Interviewer: How does a small protein hold a surface that mixes greasy side chains, positive charges and exposed loop backbone? That is the problem at this site on a DinB superfamily protein from an unclassified Chitinophaga.

The target sequence is MHYHQLLLSQTQNAYEWANRLIDGIPLDQWDHIPDGIDSNVTWQAGHLLVSYYYHSIMVIAGHQMDVLREVPLKEYGELFTKGTPANTVGKVSAAMLRQHLAIIERKSIGIIETLSEKQLRAPLEPVTPRHPIAHSKLDAIDWNIKHAMWHCGQLAMLKRSINGRLEFAI

The starting 81-residue minibinder is MKKLDLEKLFKNKENAEITTDLRIILEYLEQYDYEDEDIVIFKEGEDQKIIFKKPKLYLNLDGEKYEIDIEELKKVIEKFK

Predicted complex (target, then binder):
């Protein structure tokens, strides 16, 4: 079995589903925190952005200077890893965040496309903080997929609260 | 291993790309308390990387190897704010 092709396909599919949910919610509603959910689209999209960078870029190939120049990953790390959804309100442009998410997704896919089967079995690149779960690049990419789908569940609940359920055509 | 003349580097507008990258790297590194054995790798394309191992950055430009002391970098960046 070629793990590379499967991981690439599943990563693309996870990003597509997350994007369908996010893009189904108007940008001016991204900051909104519905009663009883304790989250918002801004935090979810930002959290996916920083998580995609860590799990599928940083621990795979090290920090990428082209990304660090274009995406404010220091600010986003503070807002979307340590911060709460309430703390994100009014802090970032939803349009800019969405554009930055696309940059991370494209970089992530590009890196995964270049990996050999041998590289997938290799240890993670030396980074700080250390990955709490994964022992290999394959493990980290696999976790990234699972984590993205975990947040798709949360985004589905947000979308239902804001403007209605995503209709699956599968 | 060569030392970069950081003050000369930061004074010359033609060095804006490398000095911008050094500012970004320093800002990122200041987020964490690193252990002596920690290594952080910053990649520029496929061929270039800058490596942090406390207290220095290591980089390879045009076949020459350079090292930069982080505390010296901080002082120069503050001077040329």
């Amino acid at each position: 079995m070629h793990y590379h092709q499967l991981l690439l396909s599943q990563t693309q599919n996870a990003y597509e589903w997350a994007n369908r949910l996010i893009d189904g919610i108007p940008l001016d509603q991204w900051d909104h925190i519905p009663d009883g959910i304790d989250s918002n689209v801004t935090w979810q999209a930002g959290h996916l952005l920083v998580s995609y960078y860590y799990h599928s870029i940083m621990v795979i190939a090290g920090h990428q200077m082209d990304v660090l120049r274009e995406v404010p990953l220091k600010e986003y790390g503070e807002l979307f890893t340590k911060g709460t959804p309430a703390n994100t309100v009014g802090k970032v442009s939803a349009a800019m965040l969405r554009q930055h998410l696309a940059i991370i997704e494209r970089k992530s896919i590009g890196i995964i496309e270049t990996l050999s089967e041998k590289q997938l079995r290799a240890p993670l690149e030396p980074v700080t903080p250390r990955h709490p779960i994964a022992h290999s690049k394959l493990d980290a990419i696999d976790w990234n997929i699972k984590h993205a789908m975990w947040h798709c569940g949360q985004l589905a609940m947000l979308k239902r609260s804001i403007n209605g359920r995503l209709e699956f055509a599968i | 291993m060569k030392k970069l003349d950081l003050e000369k580097l930061f004074k010359n507008k033609e060095n804006a790309e490398i000095t911008t990258d050094l500012r970004i790297i320093l800002e990122y590194l200041e987020q964490y308390d690193y252990e002596d054995e920690d290594i952080v790798i910053f990649k520029e394309g496929e061929d270039q990387k800058i490596i942090f191992k406390k207290p220095k950055l290591y980089l390879n430009l045009d076949g020459e190897k350079y090292e930069i002391d982080i505390e010296e970098l901080k002082k120069v960046i503050e001077k040329f704010k």

Designer: Every structure and outcome here is computed, so effects on binding are plausible guesses rather than measurements. Initially, the binder's second helix and first strand meet the target's helical M65, L68, R69 and K74 and its loop residue H63. A binder loop reaches the target's P126 to R130.

Interviewer: What does I25E+E44Q do, in that helix and strand?

Designer: Predicted binding is much weaker. I25 rests against the target's M65, and E44 pairs with its R69. The variant has no reliable placement, perhaps because it both puts charge beside methionine and removes an ion pair.

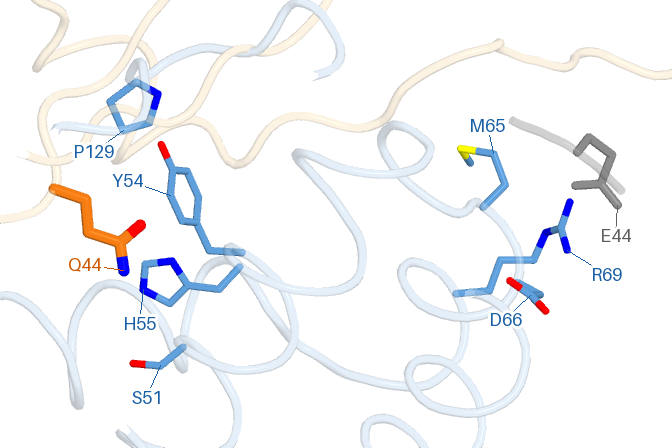
E44Q overlaid on the parent pose near the target's M65, D66 and R69, with the old side chain gray, the new orange and target residues blue. These views use one predicted model apiece and draw its polar contacts as dashes; the discussion ignores those that don't recur across predictions.

Interviewer: And I25L+D38E, in the helix and loop?

Designer: It ranks far worse, with no dependable pose. Leucine reshapes the side chain against the target's M65, while glutamate lengthens the acid paired with its R130. Chemistry is conserved, so geometry may matter.

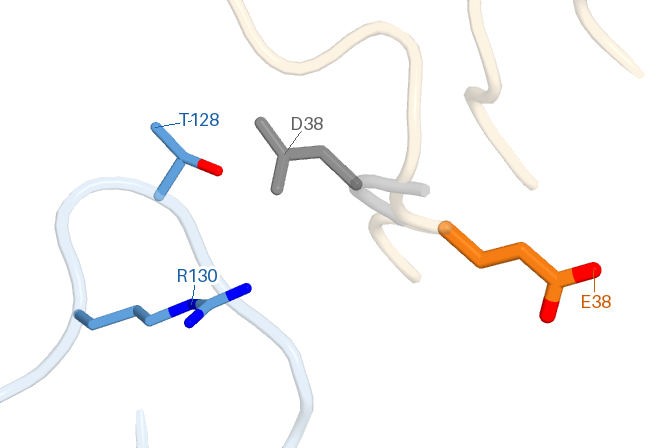
D38E overlaid on the parent pose near the target's T128 and R130.

Interviewer: What about I24W+I39K, also helix and loop?

Designer: This is predicted to be strongly deleterious. I24 touches the target's M65 and R69, and I39 its P126. Tryptophan adds bulk and lysine adds charge at these contacts, and no convincing complex emerges.

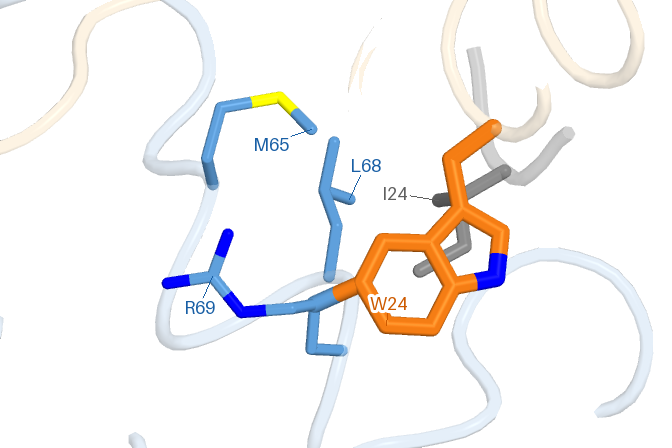
I24W beside the target's M65, L68 and R69.

Interviewer: How does Y32H+F42T fare, in the loop and first strand?

Designer: It ranks much worse. Position 32 loses the target's P129. Threonine 42 hydrogen-bonds to the backbone of the target's A61, H63 and M65, but gives up phenylalanine's packing against H63, M65 and L68. The binder shifts, and its D38 loses R130. The new bonds apparently cannot compensate.

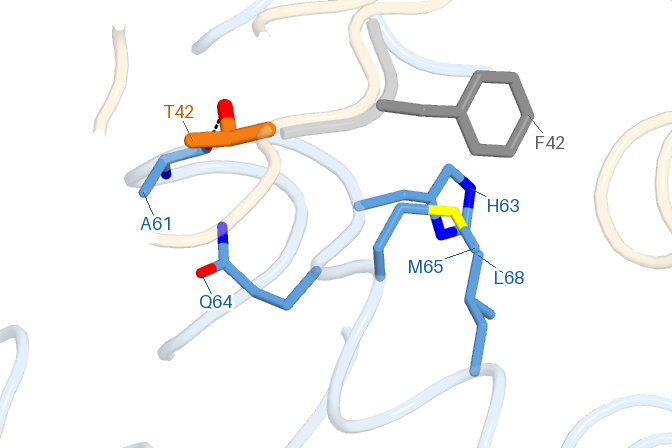
F42T with the target's A61, H63, M65 and L68.

Interviewer: What of I41E+Q48M, on the first and second strands?

Designer: Predicted binding is stronger, and this becomes the parent sequence. Position 41 leaves the target's P126 but keeps its backbone bond to H63, which needs no particular side chain. Q48 had no lasting contact, whereas methionine reaches the target's M65. That nonpolar pairing may explain the gain, though neither mutation appears alone.

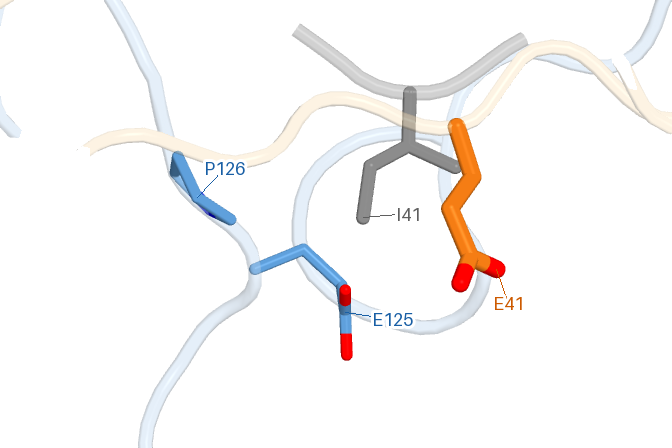
I41E near the target's E125 and P126.

Interviewer: Then D21A+F42W, in the helix and first strand?

Designer: The design ranks worse. Alanine still touches the target's M65 but cannot replace aspartate's salt bridge to R69. Tryptophan retains the target's H63 and M65 yet misses L68, so a larger ring need not cover more.

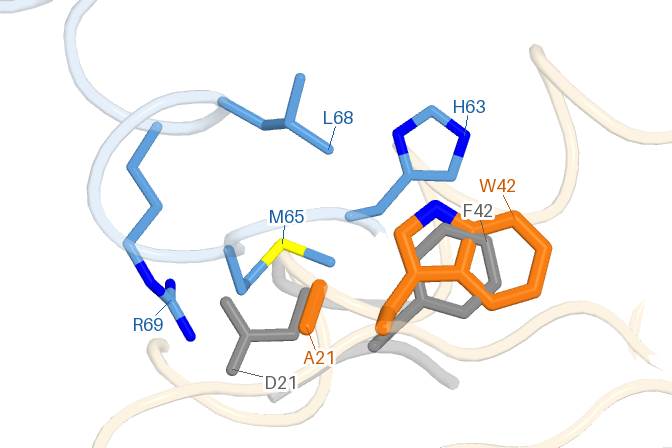
F42W and D21A with the target's H63, M65, L68 and R69.

Interviewer: What happens with Q31G+E44D, in the loop and first strand?

Designer: It is predicted to be beneficial, and both mutations carry forward. The shorter acid at 44 keeps its salt bridge to the target's R69. Glycine largely gives up glutamine's contact with the target's K74, but the binder's Y28 and E30 gain backbone hydrogen bonds to that lysine. Glycine's flexibility may let the loop settle there.

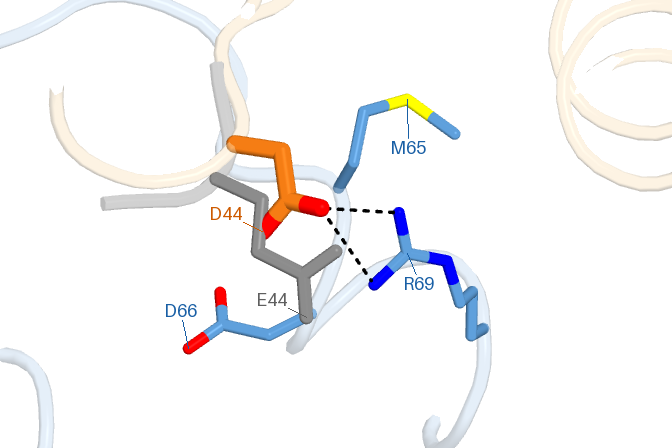
E44D near the target's M65, D66 and R69.

Interviewer: And Y32F+D44N, in the same loop and strand?

Designer: Predicted binding is weaker. Position 32 loses its hydroxyl and most of its contact with the target's T128. Asparagine touches the target's M65 and hydrogen-bonds to R69, but lacks aspartate's charge attraction. The newly gained bonds to K74 also disappear.

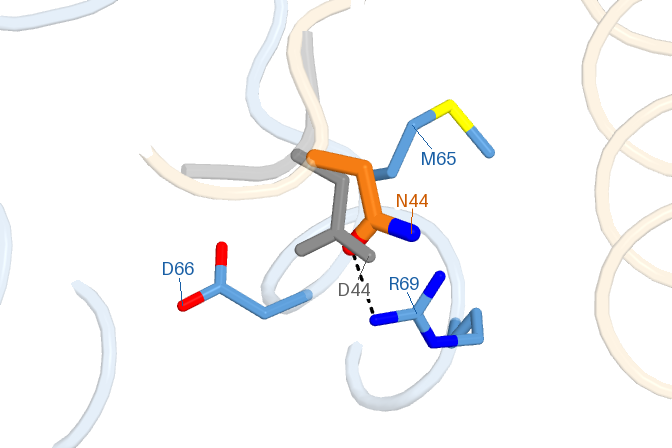
D44N near the target's M65, D66 and R69.

Interviewer: How about D21E+V40A, in the helix and first strand?

Designer: It ranks far worse. Glutamate keeps the target's M65 and R69, and position 40 only grazes the target either way. Elsewhere, the binder's M48 loses M65, Y34 loses T128 and Y28 loses its K74 bond. The mutated residues' own contacts don't explain the drop.

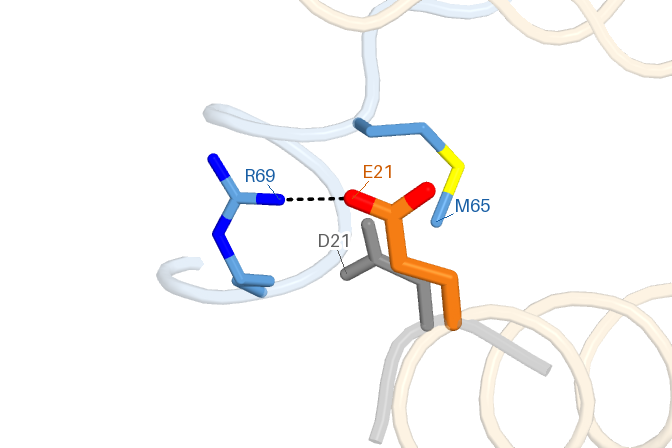
D21E beside the target's M65 and R69.

Interviewer: What does L26V+E30D give, in the helix and loop?

Designer: It ranks better and becomes the parent sequence. Neither residue at 26 steadily touches the target, and position 30 keeps its backbone bond to the target's K74. The gain may be indirect: the binder's Y34 now meets V127, while D38 trades T128 for P126 and a salt bridge to R130.

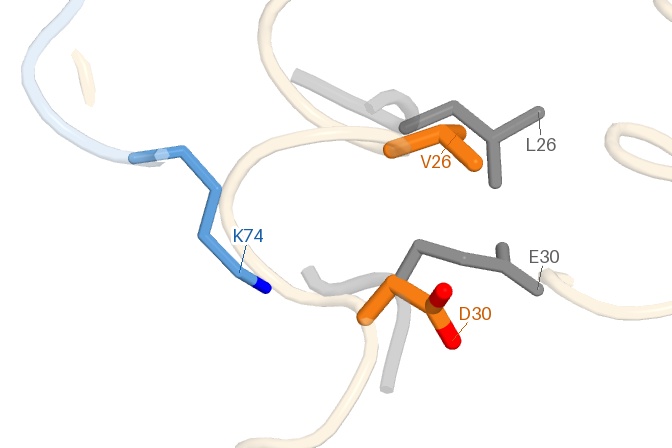
E30D and L26V with the target's K74.

Interviewer: And D21E+F42H, in the helix and first strand?

Designer: Predicted binding is far weaker, and the placement is uncertain. The acid facing the target's R69 grows longer, and a smaller, more polar ring replaces the one against its H63, M65 and L68. Either could disturb the fit.

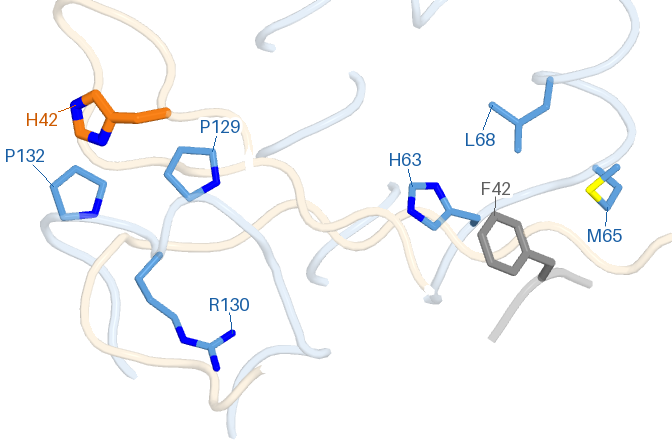
F42H overlaid on the parent pose near the target's H63, M65 and L68.

Interviewer: What about Y34Q+I39V, both in the loop?

Designer: The pair is predicted to be strongly deleterious. Y34 lies against the target's V127 and T128, while glutamine finds no stable partner. Position 39 only brushes the target's P126 before and after, making the lost ring the likelier cause.

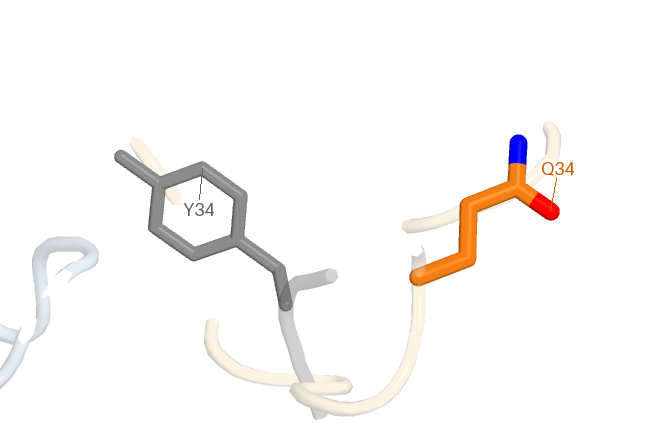
Y34Q, with the old binder overlaid on the new pose and no target residue near enough to draw.

Interviewer: How does V40M+F42Y do, within the first strand?

Designer: It ranks much worse, without a trustworthy pose. V40 only skims the target's H63 and P126, and methionine lengthens it. Tyrosine adds a hydroxyl to the ring facing the target's M65 and L68, possibly a poor match for nonpolar neighbours.

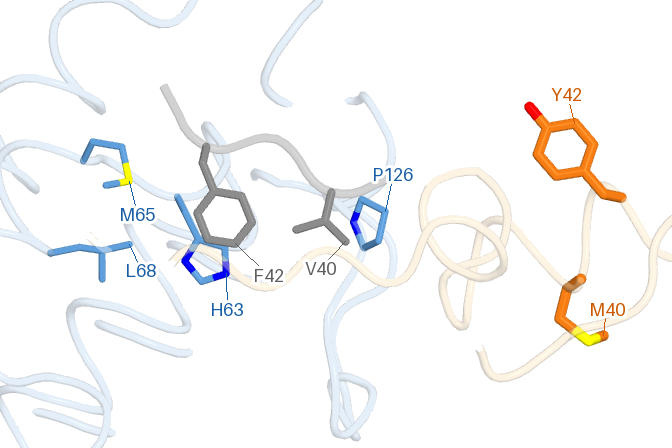
F42Y and V40M overlaid on the parent pose near the target's H63, M65, L68 and P126.

Interviewer: And Y32D+K43T, in the loop and first strand?

Designer: Predicted binding is much weaker, with no settled arrangement. Aspartate removes the ring against the target's T128. K43 bonds to the backbone of the target's A61, H63 and M65. Threonine could in principle keep main-chain pairing, so the cause is unclear.

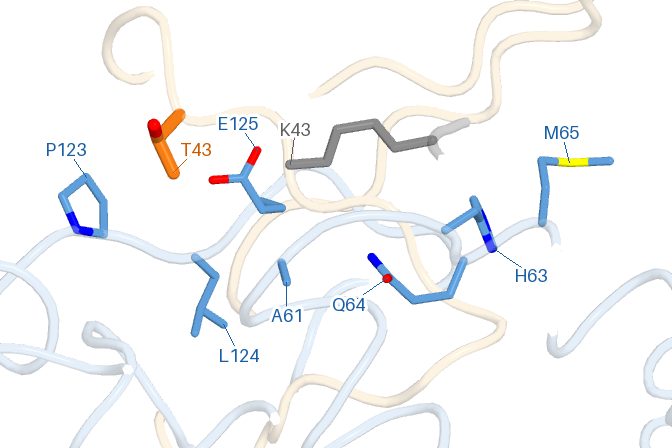
K43T overlaid on the parent pose near the target's A61, H63 and M65.

Interviewer: What of I24M+Y34F, in the helix and loop?

Designer: The design ranks far worse. Methionine keeps the target's L68 and R69 but loses isoleucine's contact with M65. Phenylalanine keeps the target's T128 but loses V127, and the binder's D38 leaves P126. Staying hydrophobic does not seem to preserve the fit.

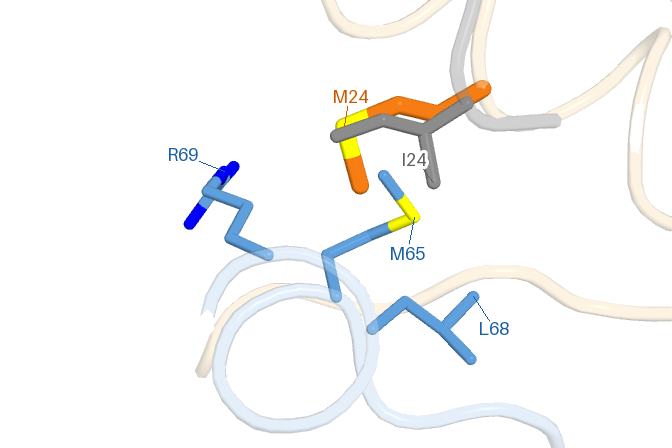
I24M beside the target's M65, L68 and R69.

Interviewer: Then I25Y+M48G, in the helix and second strand?

Designer: It is predicted to be highly deleterious, and the binder finds no clear position. Both original residues touch the target's M65. Tyrosine may crowd it, while glycine removes a contacting side chain and could loosen the strand.

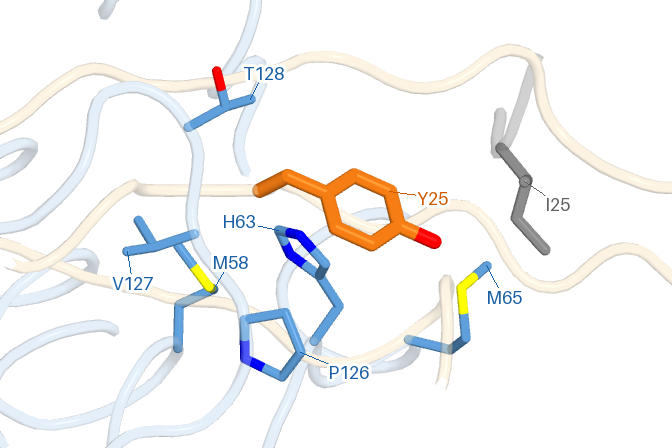
I25Y overlaid on the parent pose near the target's M58, H63 and M65.

Interviewer: What happens with I24D+D44R, in the helix and first strand?

Designer: It ranks worse. Aspartate 24 gains a salt bridge to the target's R69 but abandons M65 and L68. Arginine 44 touches M65, yet puts positive charge beside R69, where an acid had paired. The new bridge may only partly offset those costs.

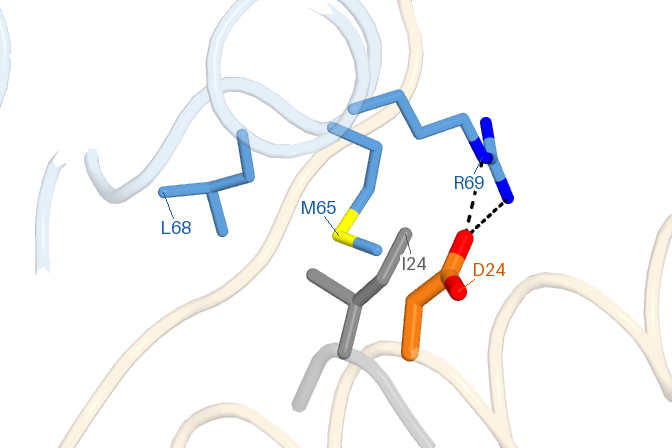
I24D beside the target's M65, L68 and R69.

Interviewer: And F42V+D44R, both on the first strand?

Designer: Predicted binding is far weaker, with no credible pose. Valine removes the ring against the target's H63, M65 and L68, and arginine again replaces the acid facing R69. Lost packing and charge repulsion plausibly combine.

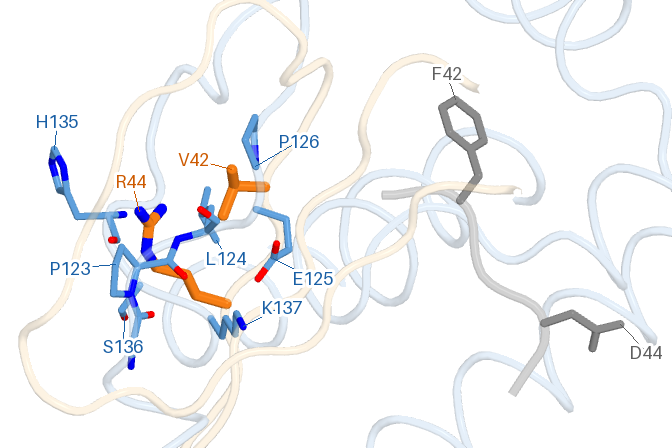
F42V and D44R overlaid on the parent pose, with the target's A122 to P126 and H135 to K137.

Interviewer: Which design comes out best overall?

Designer: The one carrying L26V+E30D+Q31G+I41E+E44D+Q48M. It ranks far better than the start, and its predicted interface is confident.

Its sequence is MKKLDLEKLFKNKENAEITTDLRIIVEYLDGYDYEDEDIVEFKDGEDMKIIFKKPKLYLNLDGEKYEIDIEELKKVIEKFK

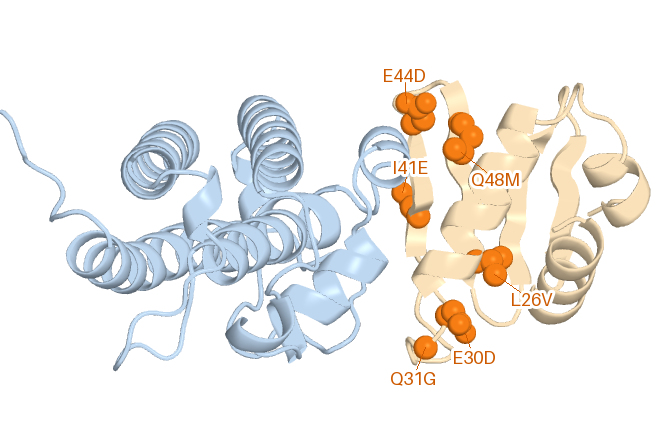
The final complex, with the target pale blue, the binder pale orange and side chains differing from the start as orange spheres.

Interviewer: So what does this target want from a binder?

Designer: The predictions favor a closely fitted nonpolar cluster around the target's M65, made by the binder's I24, I25, F42 and M48, with Y28 and F42 covering H63 and L68. Binder positions 41 and 43 pair with the target's backbone around H63. Aspartates at 21 and 44 face the target's R69, and another at 38 faces R130. Tyrosines at 32 and 34 cover the target's V127 and T128 region, while positions 27 and 30, just before G31, make backbone bonds to K74.

Mutations always come in pairs, so individual blame remains an inference. Still, the predictions argue against replacing I24, I25, F42 or either loop tyrosine, even conservatively, against lengthening the acids at 21 and 38, and against a neutral or positive side chain at 44, opposite the target's R69.